# Fitting a helical minibinder to a bacterial hydrolase

The site on this bacterial hydrolase posed a mixed chemical problem. Isoleucine and proline side chains offered nonpolar surface, but they shared the site with arginines, a lysine and polar loops. A binder had to cover the former without leaving the latter stripped of water and short of partners.

Target sequence: MQEFTIYVDVDDTLVRTSGNKRIRIPATINHIQQLKQQGATLYCWSSGGADYARLIAEELGILNLFTGFLPKPNMLIDDQDVNDWRYLIQVHPISCDSKSLDDYRQQLLDQASRNS

Starting binder sequence: QTLDDRVLEQFYRLFRLYMDDPKKTAKDLKKAADAFLARVAPLITPNAQKFLRFYAEEAVKAAEEEDREAQ

A model of the two together, with the target as the first chain:
């Protein structure tokens, strides 16, 4: 089975801040727990930085789901244009439900075939 | 932007307005959230319905905690 790597955002994905309260978003948290169980490799990243991402994951009790924590990048140095990235799926948190890791693998294959 | 996304933005706005208003209680928020969900449920996907329901439960719990702290 090929490794499937997922970067998971923090704000408006795992938590939403309202006033002085940080409210967890269970749909996303439950979904990534299932994907981890199915063999996905998870990283957590944030515009707030790696330390912030780690802090929130710790508060949520899900630190162990993630292989690492990163800031979101401001720049990519890559010979491939981001628009030409064939093996990338973006999923909005509100669309996180019921798909298995195998479903996402198939979706990625279908996307790559349609674009080739 | 999908309909699910637009509905979520309005749902988040509802929670912000209620949680920022010192005259609104967690009971007020729950009633408003339940009414909103009932109205939008036929317009959005099952995944979105589940997402909103679970989030509302967490937000109401946070509001209940805030109400206890204010007393």
């Amino acid at each position: 089975m090929q490794e499937f790597t997922i970067y998971v955002d923090v704000d408006d994905t795992l938590v939403r801040t309202s006033g002085n309260k940080r409210i967890r978003i269970p749909a996303t948290i439950n979904h990534i727990q299932q994907l981890k169980q199915q063999g996905a490799t998870l990283y957590c990243w944030s515009s707030g930085g790696a330390d912030y991402a780690r802090l929130i994951a710790e508060e949520l009790g899900i630190l162990n789901l993630f292989t690492g924590f990163l800031p979101k990048p401001n720049m990519l140095i890559d010979d491939q244009d981001v628009n030409d990235w064939r093996y990338l799926i973006q999923v909005h948190p509100i669309s996180c439900d019921s798909k298995s890791l195998d479903d996402y693998r198939q979706q990625l294959l279908d996307q790559a075939s349609r674009n080739s | 932007q999908t309909l699910d996304d637009r509905v979520l933005e309005q749902f988040y706005r509802l929670f912000r307005l209620y949680m920022d208003d010192p005259k609104k209680t967690a009971k007020d928020l729950k009633k408003a959230a339940d009414a909103f969900l009932a109205r939008v449920a036929p317009l959005i996907t099952p995944n979105a319905q589940k997402f909103l329901r679970f989030y509302a439960e967490e937000a109401v719990k946070a509001a209940e905690e805030e109400d206890r702290e204010a007393q």

All structures and outcomes described here were computed, and none was measured in an experiment.

The 71-residue binder met the target with its first and third helices. Its Asp4, Leu8 and Ala48 gathered around target Ile94, while its Phe51 and Tyr55 lay against target Ile25 and nearby residues. Each mutant was compared with the parent, meaning the best design up to that point.

## 1. Asp5→Glu

Asp5→Glu, in the binder's first helix, improved predicted binding. The aspartate had only grazed target His92 and Ile94, whereas the glutamate rested against His92. The extra methylene probably supplied the reach for a firmer contact without altering the charge. This mutant became the parent.

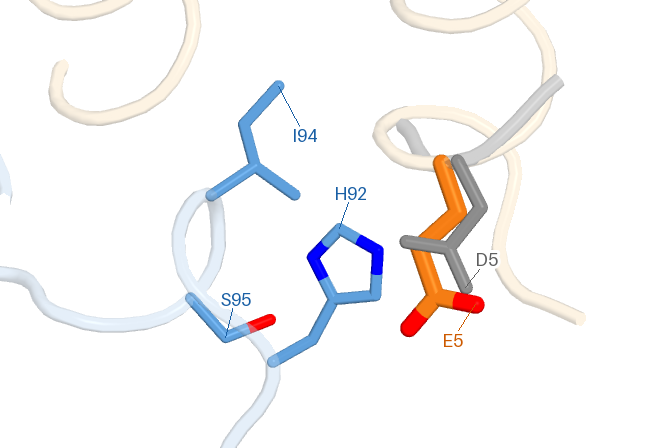
Asp5→Glu beside target His92, Ile94 and Ser95, with the old side chain gray, the new one orange and target residues blue. The close-ups each come from a single predicted structure, whose polar contacts are dashed; the discussion ignores those that don't recur across predictions.

## 2. Glu5→Ile and Tyr12→Ile

Combining Glu5→Ile with Tyr12→Ile caused a large predicted loss, and neither was kept. Both first-helix positions retained their partners, target His92 and Arg16 respectively, and binder Gln1 even gained a hydrogen bond to target Ser95. Isoleucine may have been a poor substitute for a carboxylate near histidine, or for an aromatic ring against arginine, but the two effects could not be separated.

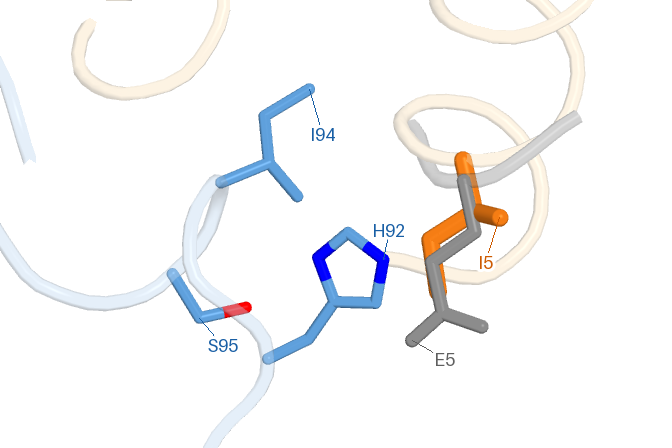
Glu5→Ile with target His92, Ile94 and Ser95.

## 3. Leu8→Ile and Glu66→Gln

The mutant carrying Leu8→Ile and Glu66→Gln was expected to be a weaker binder, so the parent stayed. Ile8 still met target Ile94, but Gln66, in the third helix, only brushed target Asn20 and Lys21, where glutamate had leaned on the lysine. Binder Asn47 also lost its hydrogen bond to the target Ile94 backbone. Either the altered branching or the missing charge could have been responsible.

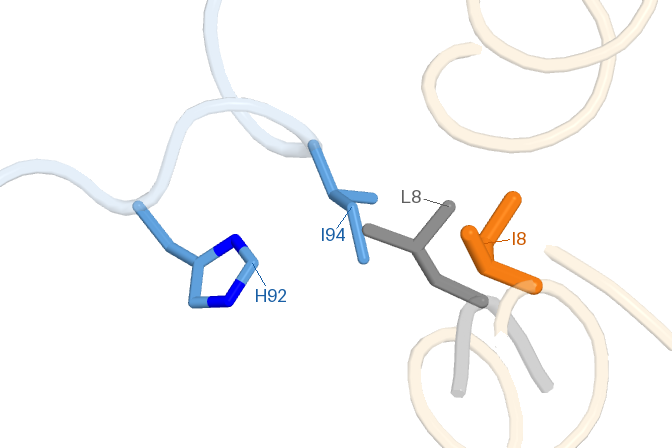
Leu8→Ile near target His92 and Ile94.

## 4. Glu58→Gln

Glu58→Gln left predicted binding essentially unchanged and was not adopted. Both side chains extended from the third helix to lie against target Arg24 and Pro26. The starting design's salt bridge from Glu58 to that arginine was already absent in the parent, which may explain why the charge was dispensable.

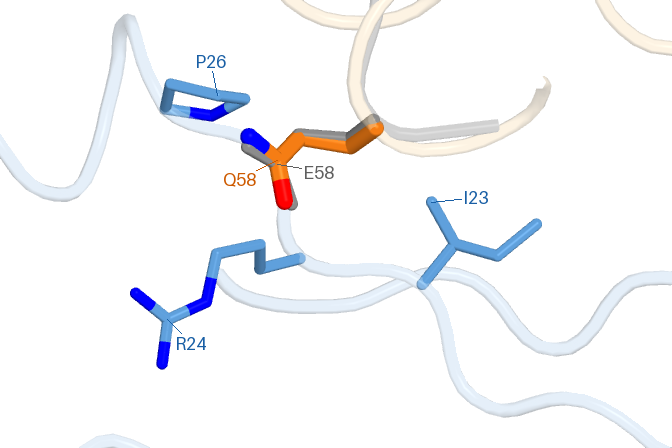
Glu58→Gln with target Ile23, Arg24 and Pro26.

## 5. Ala48→Leu

Ala48→Leu, in the third helix, sharply reduced predicted binding. Leucine touched target Ile94 as alanine had, but the binder shifted on the target. Its Asp4 and Asn47 lost their interactions with Ile94, and its Phe51 traded target Ala27 for Pro26. There was apparently too little room for leucine at this close approach, and alanine was retained.

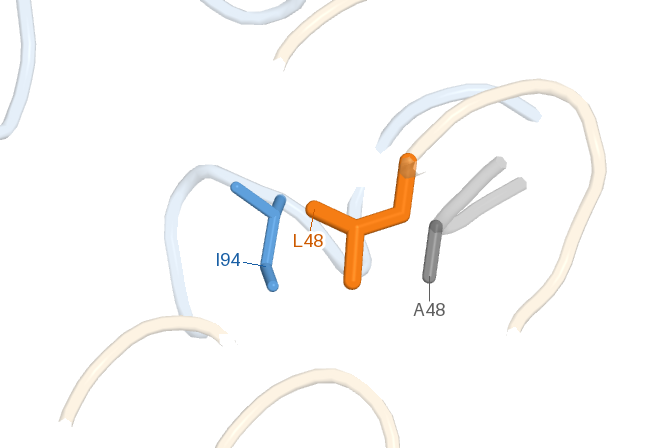
Ala48→Leu next to target Ile94.

## 6. Arg16→Asp and Phe54→Asp

Together, Arg16→Asp and Phe54→Asp gave a predicted gain, and both were carried forward. The binder's Arg16, in the first helix, had held a positive charge close to the target's own Arg16. Aspartate replaced that pairing with a salt bridge and added a hydrogen bond to target Ser18, which also picked up contacts from binder Phe15 and Met19. In the third helix, Asp54 sat against target Pro26 as phenylalanine had. The charge reversal seemed the likelier cause, although this mutant isolated neither mutation.

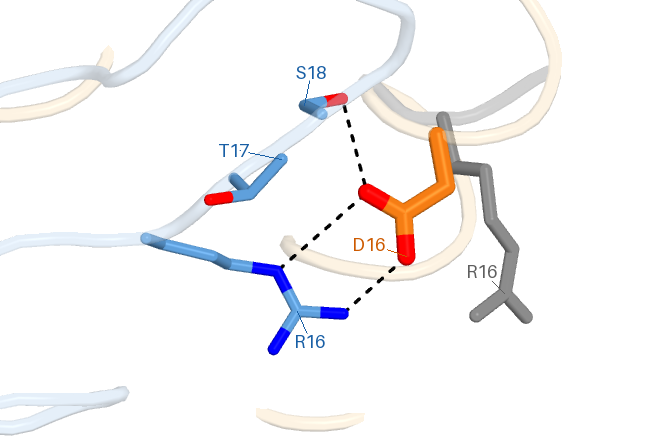
Binder Arg16→Asp with target Arg16, Thr17 and Ser18.

## 7. Leu8→Tyr

With Leu8→Tyr, predicted binding was reduced, and leucine stayed. Tyrosine preserved the contact with target Ile94, reached target His92 and hydrogen-bonded to the backbone of target Asp12. These added contacts did not explain the loss, though fitting a larger, more polar group beside Ile94 may have carried a cost.

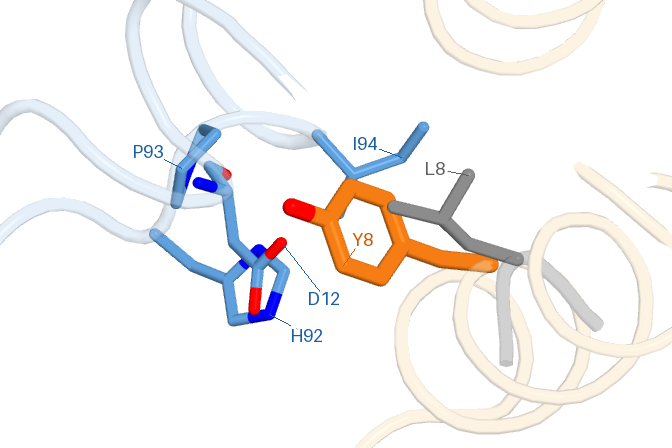
Leu8→Tyr among target Asp12, His92, Pro93 and Ile94.

## 8. Phe51→Leu

A large predicted loss followed Phe51→Leu, which was discarded. From the third helix, the phenyl ring had spanned two stretches of the target chain, Ile25 and Ala27 in one and Pro93 and Ile94 in the other. Leucine kept the rest but no longer reached Pro93. Hydrophobicity alone seemed insufficient here without the breadth of a ring.

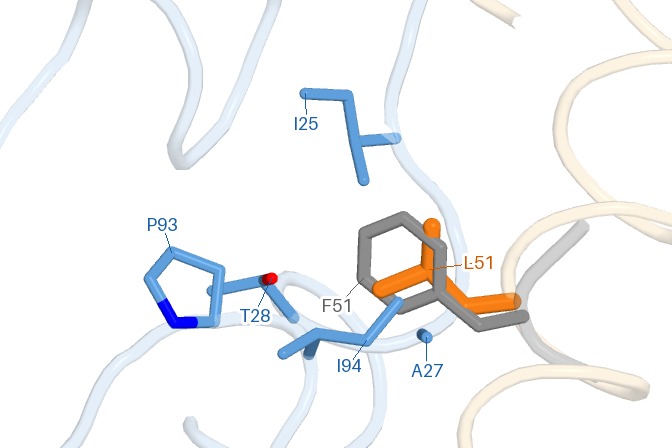
Phe51→Leu with target Ile25, Ala27, Pro93 and Ile94.

## 9. Lys50→His

Lys50→His made no appreciable difference to predicted binding. This third-helix lysine had formed a salt bridge with target Asp97 in the starting design, but it had no lasting partner in the parent, and histidine found none either. There was presumably little to lose, and the parent was retained.

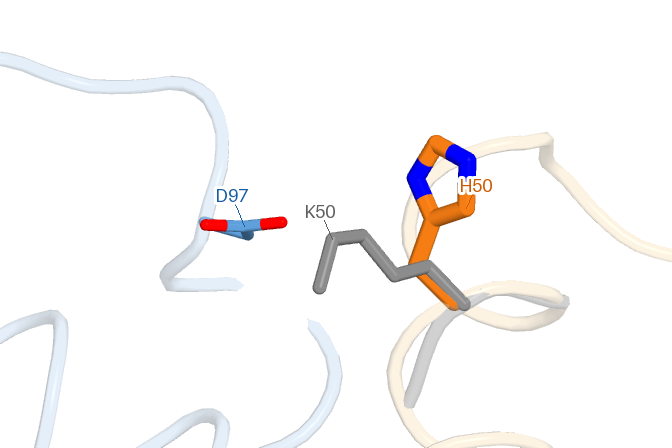
Lys50→His and target Asp97.

## 10. Phe15→Val

The Phe15→Val mutant was expected to be a stronger binder and became the parent. The backbone of Phe15, in the first helix, had hydrogen-bonded to target Ser18, which valine only skimmed. Meanwhile, binder Asp20 gained a hydrogen bond to the backbone of target Gly19. The smaller side chain may have let the helix settle differently against this turn, though the exchange of bonds did not clearly account for the gain.

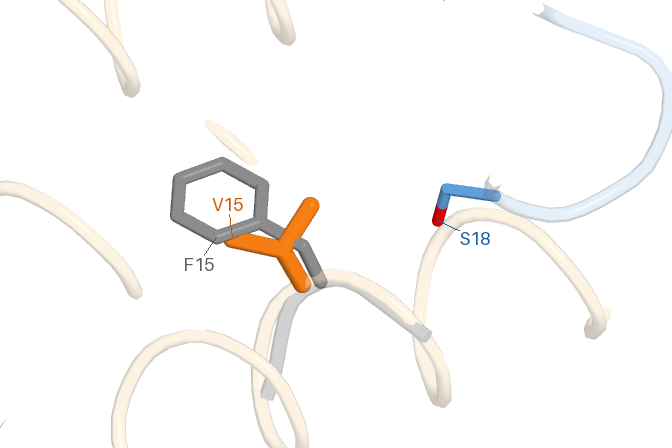
Phe15→Val beside target Ser18.

## 11. Glu69→Asp

Predicted binding held steady with Glu69→Asp, which was not kept. Near the end of the third helix, the shorter acid gave up a salt bridge with target Lys21 and made only glancing contact. Binder Glu65 also paired with that lysine in the parent, perhaps making the bridge from position 69 redundant.

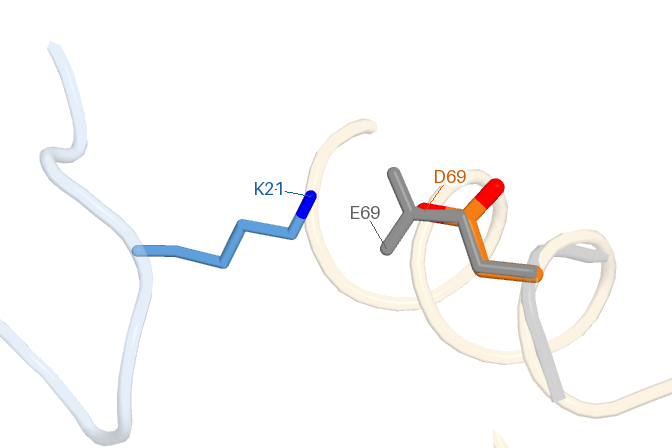
Glu69→Asp near target Lys21.

## 12. Phe51→Tyr

Phe51→Tyr brought neither a predicted gain nor a loss, so phenylalanine remained. Tyrosine covered the same target residues: Ile25, Ala27, Pro93 and Ile94. Set beside the leucine result, this suggested that the aromatic ring was what mattered and that an added hydroxyl could be accommodated.

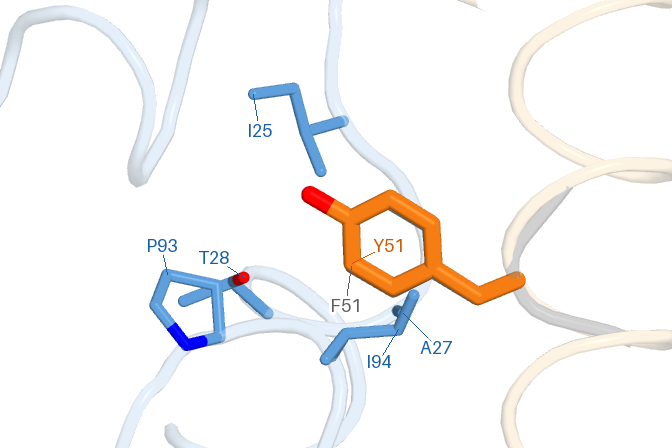
Phe51→Tyr among target Ile25, Ala27, Pro93 and Ile94.

## 13. Asp16→Met

Asp16→Met reduced predicted binding and was set aside. Methionine scarcely reached target Ser18, and both the hydrogen bond to that serine and the salt bridge to target Arg16 disappeared. Farther away, binder Glu65 lost its bridge to target Lys21. Since methionine is neutral, the aspartate had probably done more than simply relieve a repulsion.

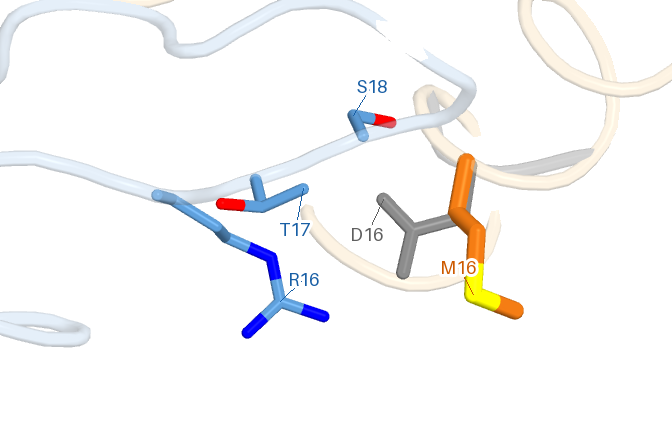
Binder Asp16→Met with target Arg16, Thr17 and Ser18.

## 14. Asp16→Trp

Asp16→Trp produced a predicted loss, leaving the parent in place. Tryptophan lay against target Ser18 and hydrogen-bonded to it through the backbone, but could not replace the salt bridge with target Arg16. The links from binder Asp20 to target Gly19 and from binder Glu65 to target Lys21 also went. Added bulk appeared not to compensate for the lost charge.

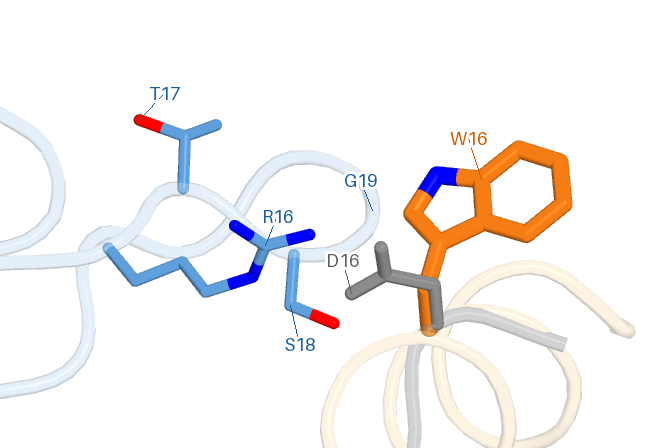
Binder Asp16→Trp beside target Arg16, Thr17, Ser18 and Gly19.

## 15. Asp54→Glu

After Asp54→Glu, predicted binding was about the same, and aspartate stayed. Either acid rested on target Pro26. A proline ring offers no charged partner, so the extra reach probably had nothing to exploit.

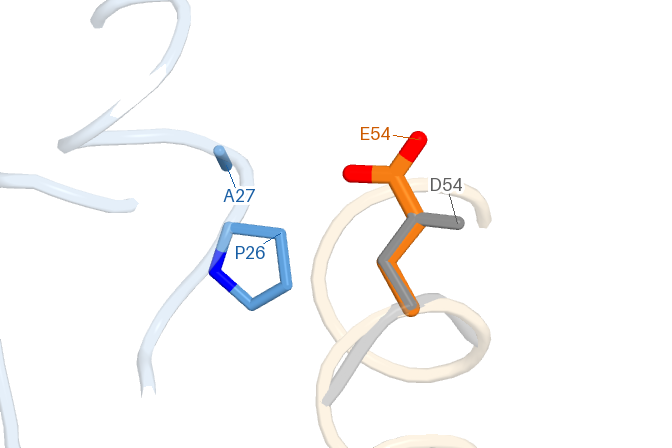
Asp54→Glu with target Pro26 and Ala27.

## 16. Asn47→Asp

Asn47→Asp, early in the third helix, had little net effect on predicted binding and was not carried forward. Asparagine had hydrogen-bonded to the backbone of target Ile94 and Cys96. Aspartate instead bonded to the backbone and side chain of target Ser98, while pressing against the similarly charged target Asp97. The new bonds may have roughly offset the old ones and the repulsion.

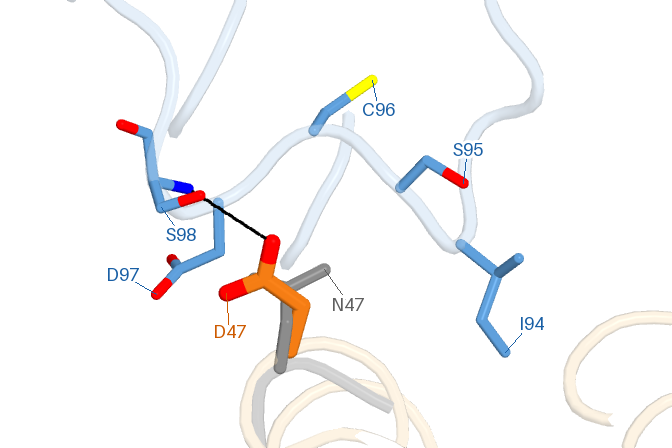
Asn47→Asp alongside target Ile94, Cys96, Asp97 and Ser98.

## 17. Glu58→Trp

The Glu58→Trp mutant was expected to bind about as well as the parent, which it did not replace. The indole met target Arg24 and Pro26, just as glutamate had. With glutamine also tolerated, this position seemed fairly indifferent to both size and charge.

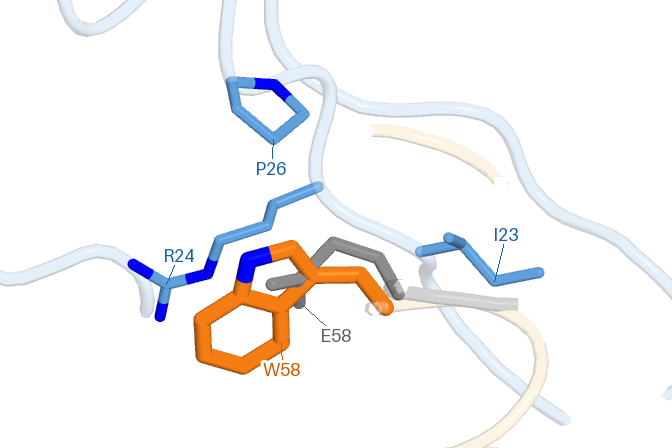
Glu58→Trp near target Ile23, Arg24 and Pro26.

## 18. Asp16→Leu

Asp16→Leu weakened predicted binding, and aspartate was retained. Leucine contacted target Ser18 but lacked the hydrogen bond to it and the salt bridge to target Arg16. As with tryptophan, binder Asp20 and Glu65 lost their polar links to the target. The missing carboxylate was the simplest explanation for all three nonpolar replacements.

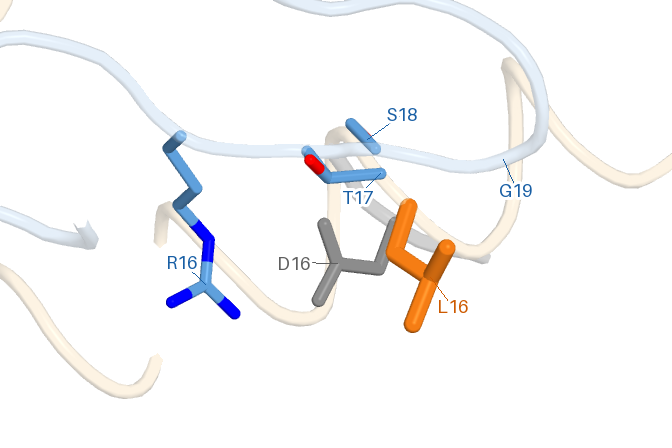
Binder Asp16→Leu with target Arg16, Thr17, Ser18 and Gly19.

## The final design and the target's preferences

The best design was mutant 10, which carried Asp5→Glu, Phe15→Val, Arg16→Asp and Phe54→Asp. It was expected to be a much stronger binder than the starting design, and its interface was modelled with confidence.

Final binder sequence: QTLDERVLEQFYRLVDLYMDDPKKTAKDLKKAADAFLARVAPLITPNAQKFLRDYAEEAVKAAEEEDREAQ

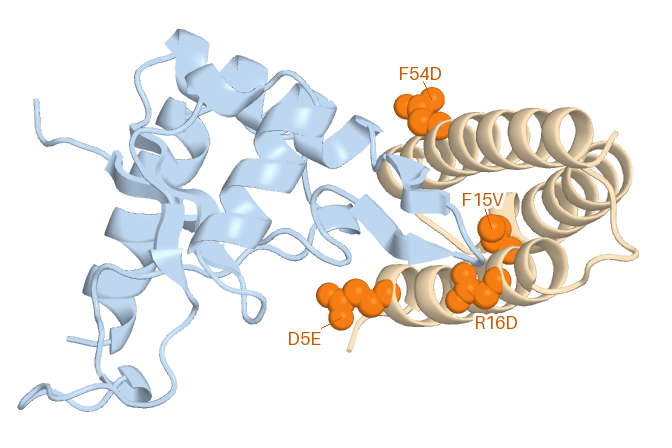
The whole final complex, with the target pale blue, the binder pale orange and the side chains that differ from the start as orange spheres.

The predictions favored a closely fitted nonpolar core: an aromatic ring at binder position 51, spanning target Ile25, Ala27, Pro93 and Ile94, with a small alanine at 48 and leucine at 8 against that same Ile94. Around this core they favored aspartate at binder position 16 for target Arg16 and Ser18, glutamate over aspartate at 5 for target His92, and valine over phenylalanine at 15. Binder Tyr12 and Tyr55 also lay against target Arg16, although neither was varied on its own.

Binder positions 47, 50, 58 and 69 tolerated the substitutions tried, as did 54 when one acid replaced the other. The changes to avoid, by these predictions, were extra bulk at 48 or 8, loss of the ring at 51, paired isoleucines at 5 and 12, and a nonpolar or, probably, a positive side chain facing target Arg16.